Client: The target is an ISLre2 family transposase from Eubacteriales, possibly a single domain of it: MINSIQHFQEQGVKNLTEIFSHYTDDLTKFAEMVYGVTKEVTKLGLSLIKEELESYDELLRKRQDLRKGWYIERRDETKLLTSLGEICYSRTYFHNKETGEYCYLLDRLMGLESHARIS

The starting design is a 65-residue minibinder: MINKKEALEAFDLADDLLDERGKKNVKKYKKDKKAKKQIKKAFKAAKKEVRKNKKLFKKIMKQLQ

Folding the sequences together gives this model.
Amino acid sequence: MINSIQHFQEQGVKNLTEIFSHYTDDLTKFAEMVYGVTKEVTKLGLSLIKEELESYDELLRKRQDLRKGWYIERRDETKLLTSLGEICYSRTYFHNKETGEYCYLLDRLMGLESHARIS
Amino acid sequence: MINKKEALEAFDLADDLLDERGKKNVKKYKKDKKAKKQIKKAFKAAKKEVRKNKKLFKKIMKQLQ
């Protein structure tokens, strides 16, 4: 699997070029061109953010020193609504055996934690 | 972790492509004042979307420091 940057350089640029070629001669189509460009750029932006979030979660899973006292329970998918649209990403549910707390540590780092559970 | 510099360059590439295409369209309609205004407005809107994407990415990167 290629990363989001490679995908944009290889496919995204090609798609933008096709959009420009398709709409260059018709002023009535400039709104559609703007919409097409917006979709490609938003796709890049959302993909990069998803990739970064999931890469950091993988780091947390691999580096126990970054999550001392926390144990892996499961990995769950979630959605984040942004000004650009919805980001669907997976991150890890952790359990702290000393406190009994459960937490998606990535969400806490992002300031998105809405609920912590004590067992 | 993705390379922050390369990611920002991808957004800048999109911005550069929009600039290049915008100039080409303005030249094509150089004698049509109304069309030139419409073209400039459309490409300005598209560049604004590139800027929004770049800003959000930077915000996320900052949160994950």
């Amino acid at each position: 699997m290629i990363n989001s940057i490679q995908h944009f350089q290889e496919q995204g640029v090609k798609n933008l070029t096709e959009i420009f070629s398709h709409y260059t001669d018709d002023l009535t189509k400039f709104a559609e061109m703007v919409y097409g460009v917006t979709k490609e750029v938003t796709k890049l932006g959302l993909s990069l953010i998803k990739e970064e979030l999931e890469s950091y979660d993988e780091l947390l899973r691999k580096r126990q020193d970054l999550r001392k006292g926390w144990y892996i329970e499961r990995r769950d998918e979630t959605k984040l609504l942004t000004s650009l649209g919805e980001i669907c990403y997976s991150r890890t549910y952790f359990h702290n055996k000393e406190t009994g707390e459960y937490c998606y540590l990535l969400d806490r780092l992002m300031g998105l934690e809405s609920h912590a559970r004590i067992s | 972790m993705i390379n922050k510099k390369e990611a920002l360059e991808a957004f800048d590439l999109a911005d550069d492509l929009l600039d290049e295409r915008g100039k080409k369209n303005v030249k094509k309609y150089k004698k049509d004042k109304k069309a030139k205004k419409q073209i400039k407005k459309a490409f300005k809107a598209a560049k604004k979307e590139v800027r929004k994407n770049k800003k959000l990415f930077k915000k996320i990167m900052k949160q994950l420091q």

Where does it sit?

Consultant: Its two helices lie on a largely hydrophobic, helical surface that includes target F8, V13, F20, F30, V37, L44, L48 and I49, with E52 and the L84 loop alongside. All structures and binding effects here are computed predictions, not measurements. Each round mutates the current lead and is compared with it.

Client: What does L18I do, in the binder's first helix?

Consultant: It ranks far higher and becomes the current lead. Isoleucine touches target F20 and V37, just as leucine does, while contact with target F8 passes from binder A10 to A14. The branched side chain may seat the helix differently, but the contacts don't explain so large a gain.

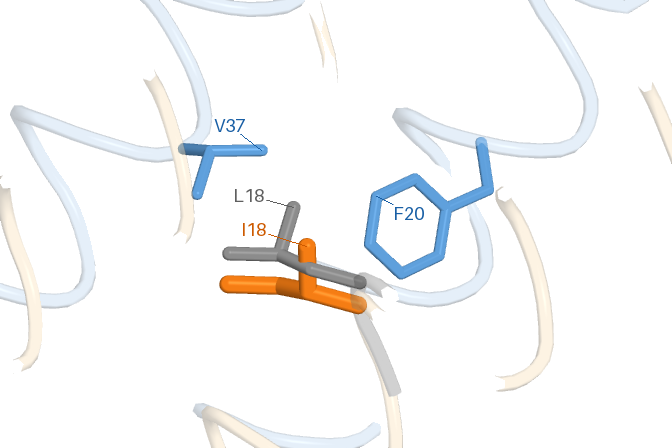
L18I beside target F20 and V37, with the old side chain gray, the new one orange and target residues blue. These views use one predicted model apiece and draw its polar contacts as dashes; only those that persist from model to model count as bonds in the text.

Client: And I2H, in the binder's opening loop?

Consultant: That scores far below the lead. Isoleucine rests against target E51 and E52. Histidine hydrogen-bonds to E52 and reaches the target's own I2, but loses E51. A polar ring probably fits this spot less well than an aliphatic side chain.

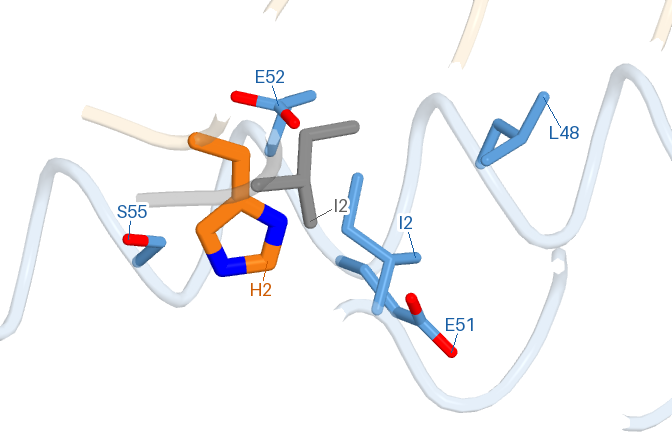
I2H with target I2, L48, E51, E52 and S55.

Client: How does L13Y fare?

Consultant: It ranks lower. This first-helix position keeps target V13 and adds F8, but binder A14 loses F8 and binder L17 shifts from target V13 to L16 and F20. The bulky ring seems to displace its neighbours.

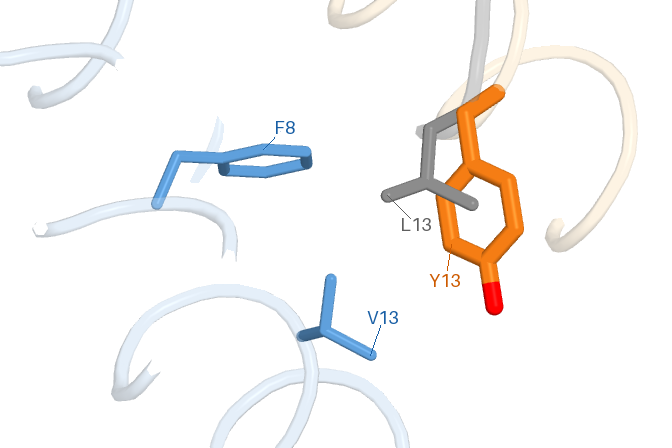
L13Y with target F8 and V13.

Client: What about E49R, in the second helix?

Consultant: The variant is expected to be a weaker binder. Glutamate and arginine both lie against target T38, so the contacts offer no explanation, and the reversed charge finds no new partner.

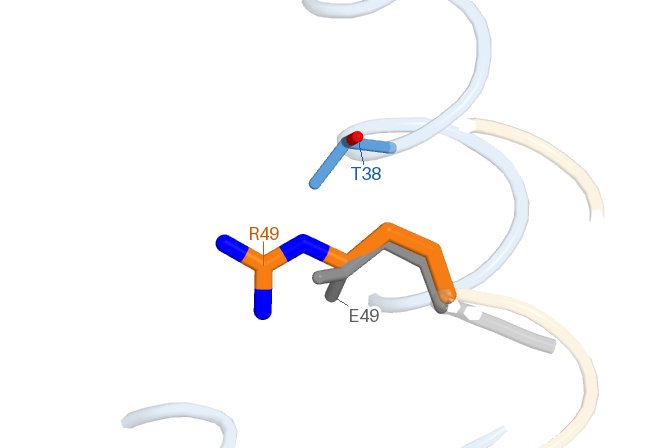
E49R next to target T38.

Client: What happens with F11S?

Consultant: It ranks far lower, and the binder can no longer be placed with confidence. The first-helix phenylalanine covers target L44, G45 and L48. Glycine leaves room for a ring between the leucines, and small, polar serine presumably cannot fill that space.

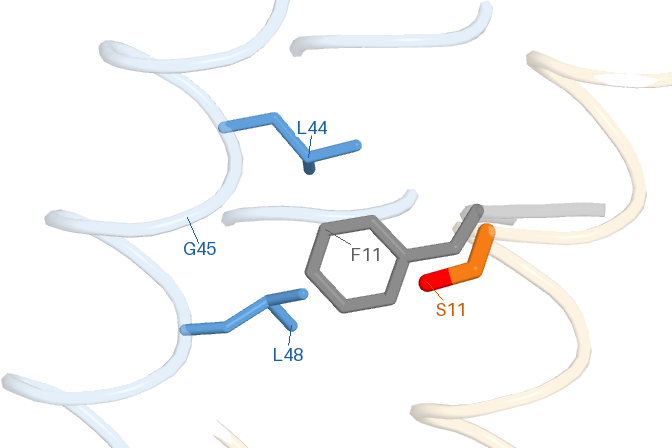
F11S with target L44, G45 and L48.

Client: And I2V?

Consultant: This scores above the lead and replaces it. Valine keeps target E51 and E52, including the backbone hydrogen bond to E52, and also meets L48. Being shorter, it may let the loop settle closer, although binder K59 loses a hydrogen bond to target S119.

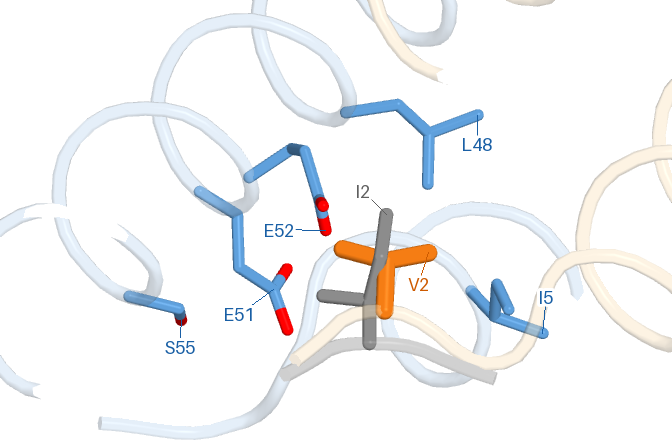
I2V among target I5, L48, E51, E52 and S55.

Client: What do L56K and Q63E do together?

Consultant: The pair ranks higher, and both join the lead. In the second helix, lysine gives up leucine's contact with target I49, keeps L84 and adds S83. Glutamine at 63 touches target M110 and hydrogen-bonds to the L109 backbone, whereas glutamate bonds to the S119 backbone. Charged side chains plausibly suit these loop edges, but neither mutation can be credited alone.

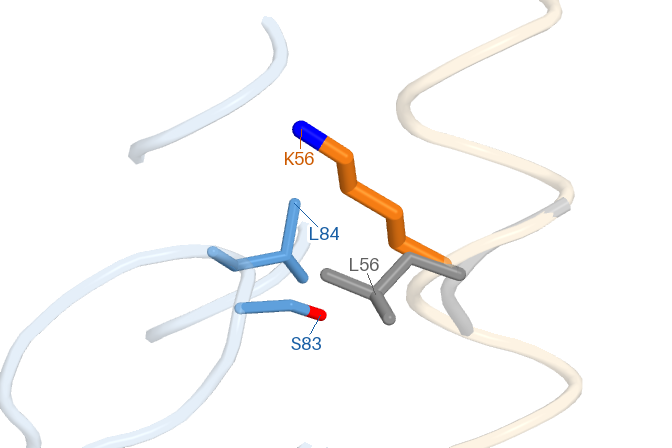
L56K with target S83 and L84, the old binder laid onto the new pose.

Client: How about M61Y?

Consultant: It ranks about level, so methionine stays. Either side chain lies against target E52 from the second helix. Elsewhere, binder K28 loses its salt bridge to target D25 while binder L13 gains target F8, with no apparent net benefit.

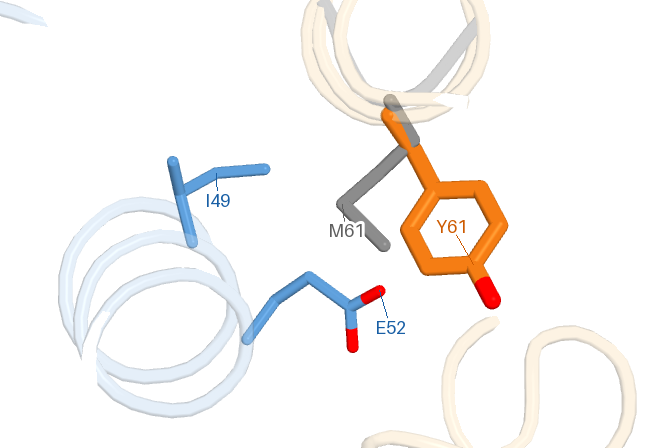
M61Y near target I49 and E52.

Client: And V2I with M61L?

Consultant: Together they score about the same as the lead, and neither is kept. Isoleucine reproduces valine's contacts with target L48, E51 and E52, while leucine only grazes E52. Valine's earlier advantage may depend on the background, or M61L may mask it.

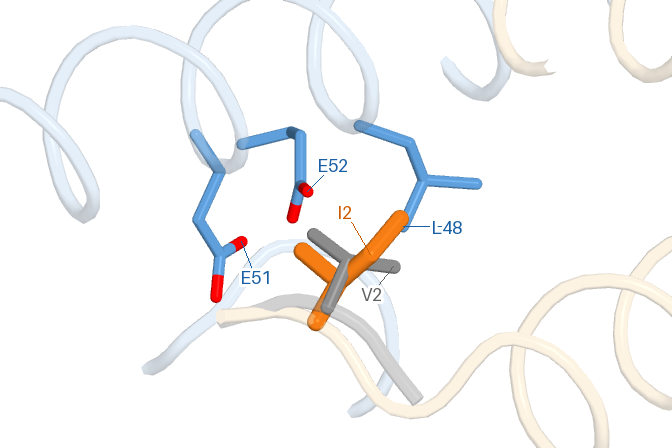
V2I with target L48, E51 and E52.

Client: What comes of I18Y with F57Y?

Consultant: That combination ranks lower. Tyrosine at 18 extends from target F20 to L16 and V37, and tyrosine at 57, in the second helix, keeps phenylalanine's contacts with L48 and I49. Binder V2 loses target L48. Extra bulk or hydroxyls on hydrophobic surface could be costly, but either mutation might be responsible.

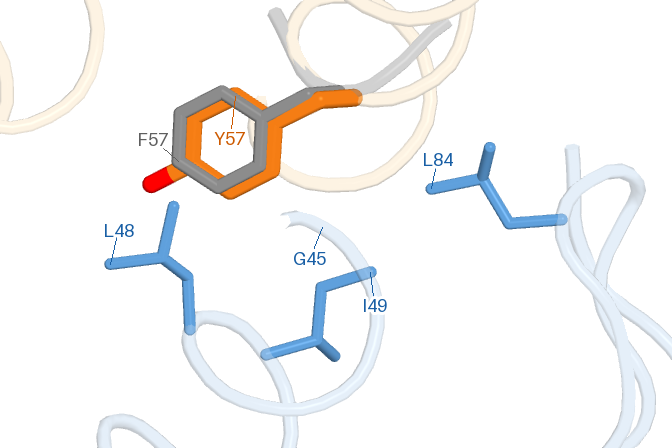
F57Y with target G45, L48, I49 and L84.

Client: What about E6F?

Consultant: It is predicted to be a much weaker binder. Glutamate, early in the first helix, only brushes target I5, whereas phenylalanine presses on I5 and Q9. Meanwhile binder V2 loses target L48 and binder L13 loses V13, suggesting that the ring pushes the helix out of position.

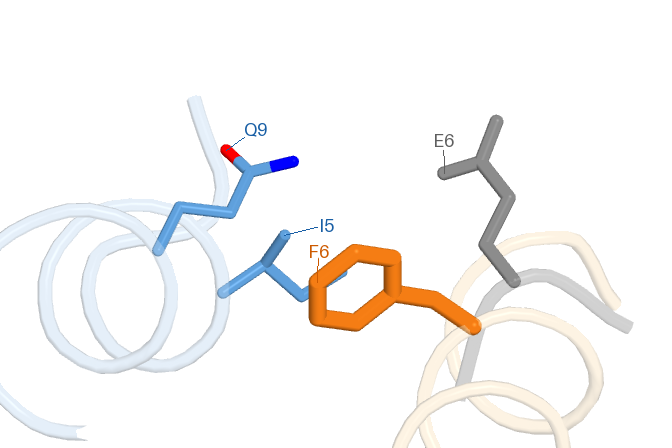
E6F beside target I5 and Q9.

Client: And I18L, restoring the starting residue?

Consultant: The ranking is essentially unchanged, and isoleucine stays. In this lead, isoleucine touches target F20, and leucine adds V37. The large gain in the first round therefore doesn't show a general need for isoleucine, since either serves in this background.

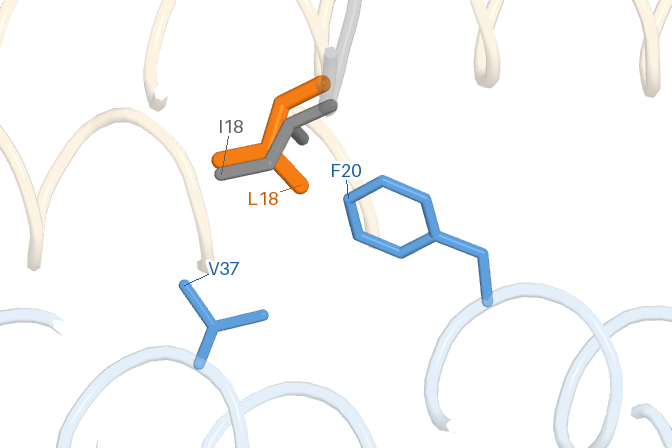
I18L with target F20 and V37.

Client: How does R21W do?

Consultant: It scores on a par with the lead and isn't adopted. The first-helix arginine leans on target F20 and hydrogen-bonds to its backbone and to T24. Tryptophan loses those bonds but spreads over T17, F20 and S21, so broader packing may compensate.

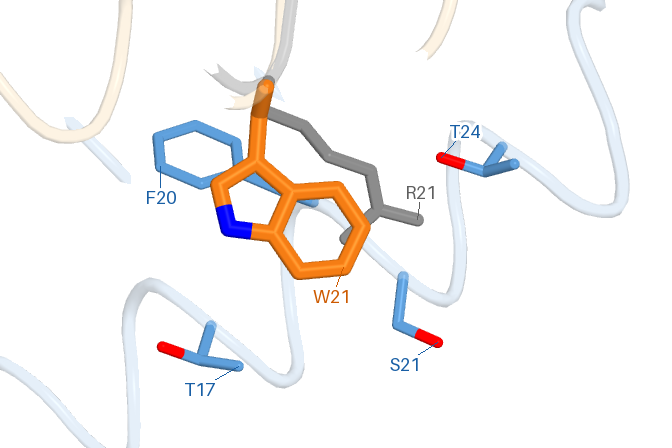
R21W with target T17, F20, S21 and T24.

Client: What about I60L with L64A, near the binder's C-terminus?

Consultant: The pair scores below the lead. Position 60 still meets target I49, T82 and L84. At 64, leucine's packing against target L53 and I118 gives way to faint contacts with E52, L53 and M110, and binder E63 loses its bond to S119. Lost hydrophobic bulk is a plausible cause, though neither mutation is isolated.

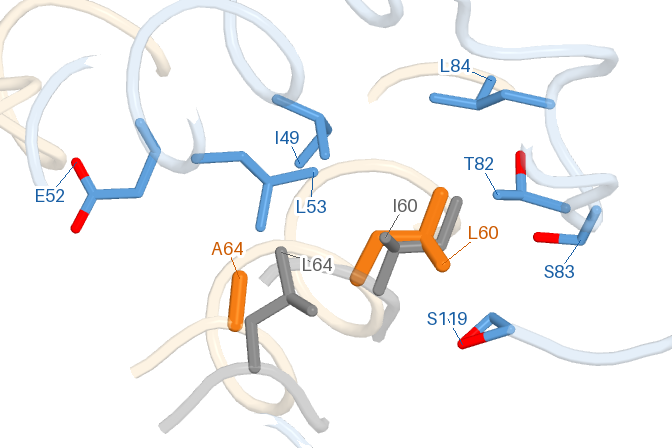
I60L and L64A with target I49, E52, L53, T82, S83, L84 and S119.

Client: And R21L with Y29N?

Consultant: This variant ranks lower. Leucine touches target T17 and F20, with neither arginine's hydrogen bonds nor tryptophan's breadth. Tyrosine at 29, also in the first helix, skims target D25 and L27, while asparagine has no lasting contact. Either loss could contribute.

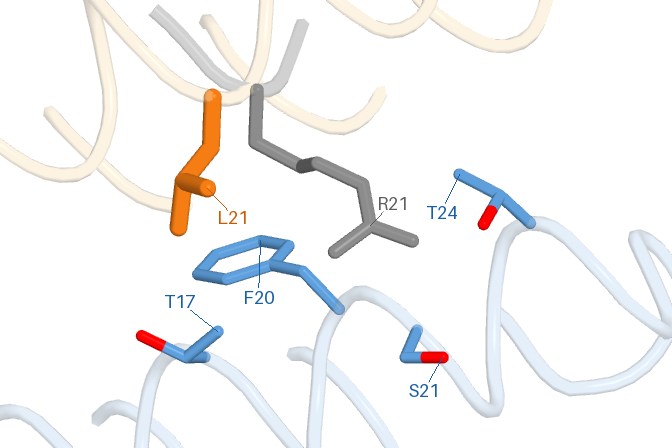
R21L with target T17, F20, S21 and T24.

Client: What does E49N do?

Consultant: It ranks much the same, so glutamate remains. Glutamate lightly touches target V34 and T38. Asparagine hydrogen-bonds to T38, but binder A46 loses target M33 and V37, perhaps offsetting that. Negative charge looks dispensable here, so arginine's trouble may be its length or positive charge.

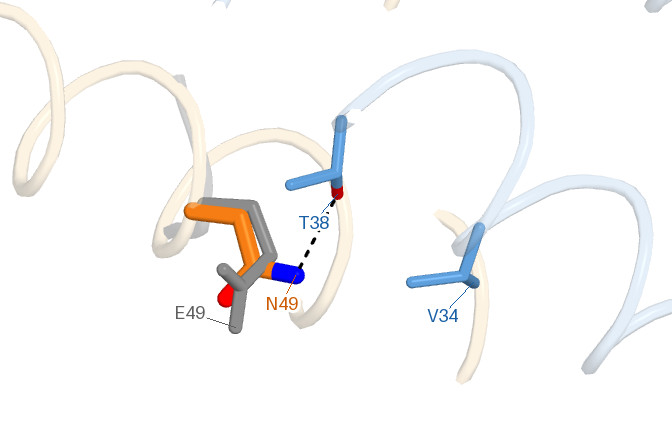
E49N near target V34 and T38.

Client: How about L64I?

Consultant: It scores about even with the lead and isn't carried forward. Isoleucine keeps target L53 and trades I118 for E52. That fits the idea that hydrophobic bulk matters more here than exact shape.

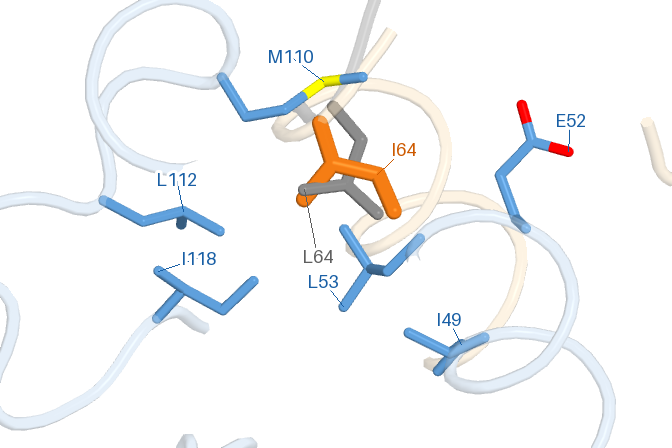
L64I with target I49, E52, L53, M110, L112 and I118.

Client: And L17P?

Consultant: It ranks far lower, with no reliable placement on the target. Leucine rests on target V13 from the middle of the first helix. Proline lacks the backbone hydrogen a helix needs, so it probably distorts this whole binding face.

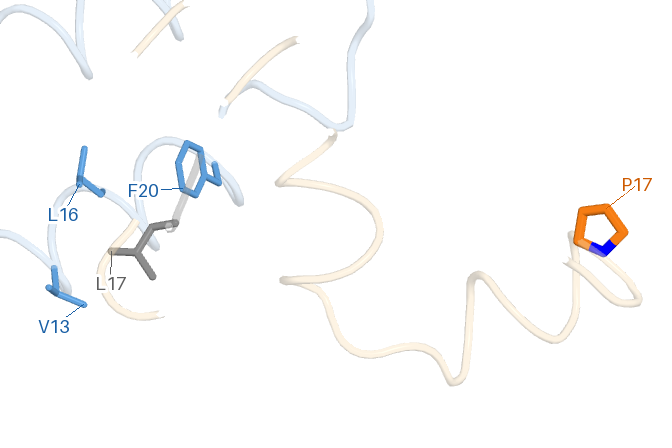
L17P with target V13, L16 and F20, the variant laid onto the earlier design's pose.

Client: Which design comes out on top?

Consultant: The lead from round seven, carrying I2V, L18I, L56K and Q63E. It ranks far above the start, with a confidently predicted interface: MVNKKEALEAFDLADDLIDERGKKNVKKYKKDKKAKKQIKKAFKAAKKEVRKNKKKFKKIMKELQ

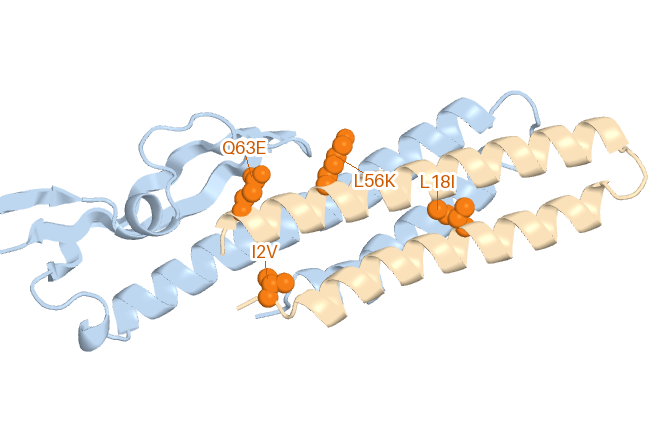
The final complex, target pale blue and binder pale orange, with side chains that differ from the start as orange spheres.

Client: So what does this target want from a binder?

Consultant: The predictions favor an intact first helix with a hydrophobic face: phenylalanine at binder 11 against target L44, leucines at 13 and 17 on V13, and isoleucine or leucine at 18 on F20. Binder position 2 suits a compact aliphatic residue such as valine, beside target L48, E51 and E52.

On the second helix, the modelled interface rests on binder I39, F43, V50, F57 and I60, though none is varied alone, with leucine or isoleucine at 64 against target L53. Binder K56 and E63 are favored as a pair at the target's loops, while positions 21, 49 and 61 tolerate some substitution.

The predictions argue against serine at binder 11, proline at 17, histidine at 2, arginine at 49 and the aromatic rings tried at 6 and 13. Extra contact at one position often comes with losses elsewhere, so judge each mutation by the whole interface.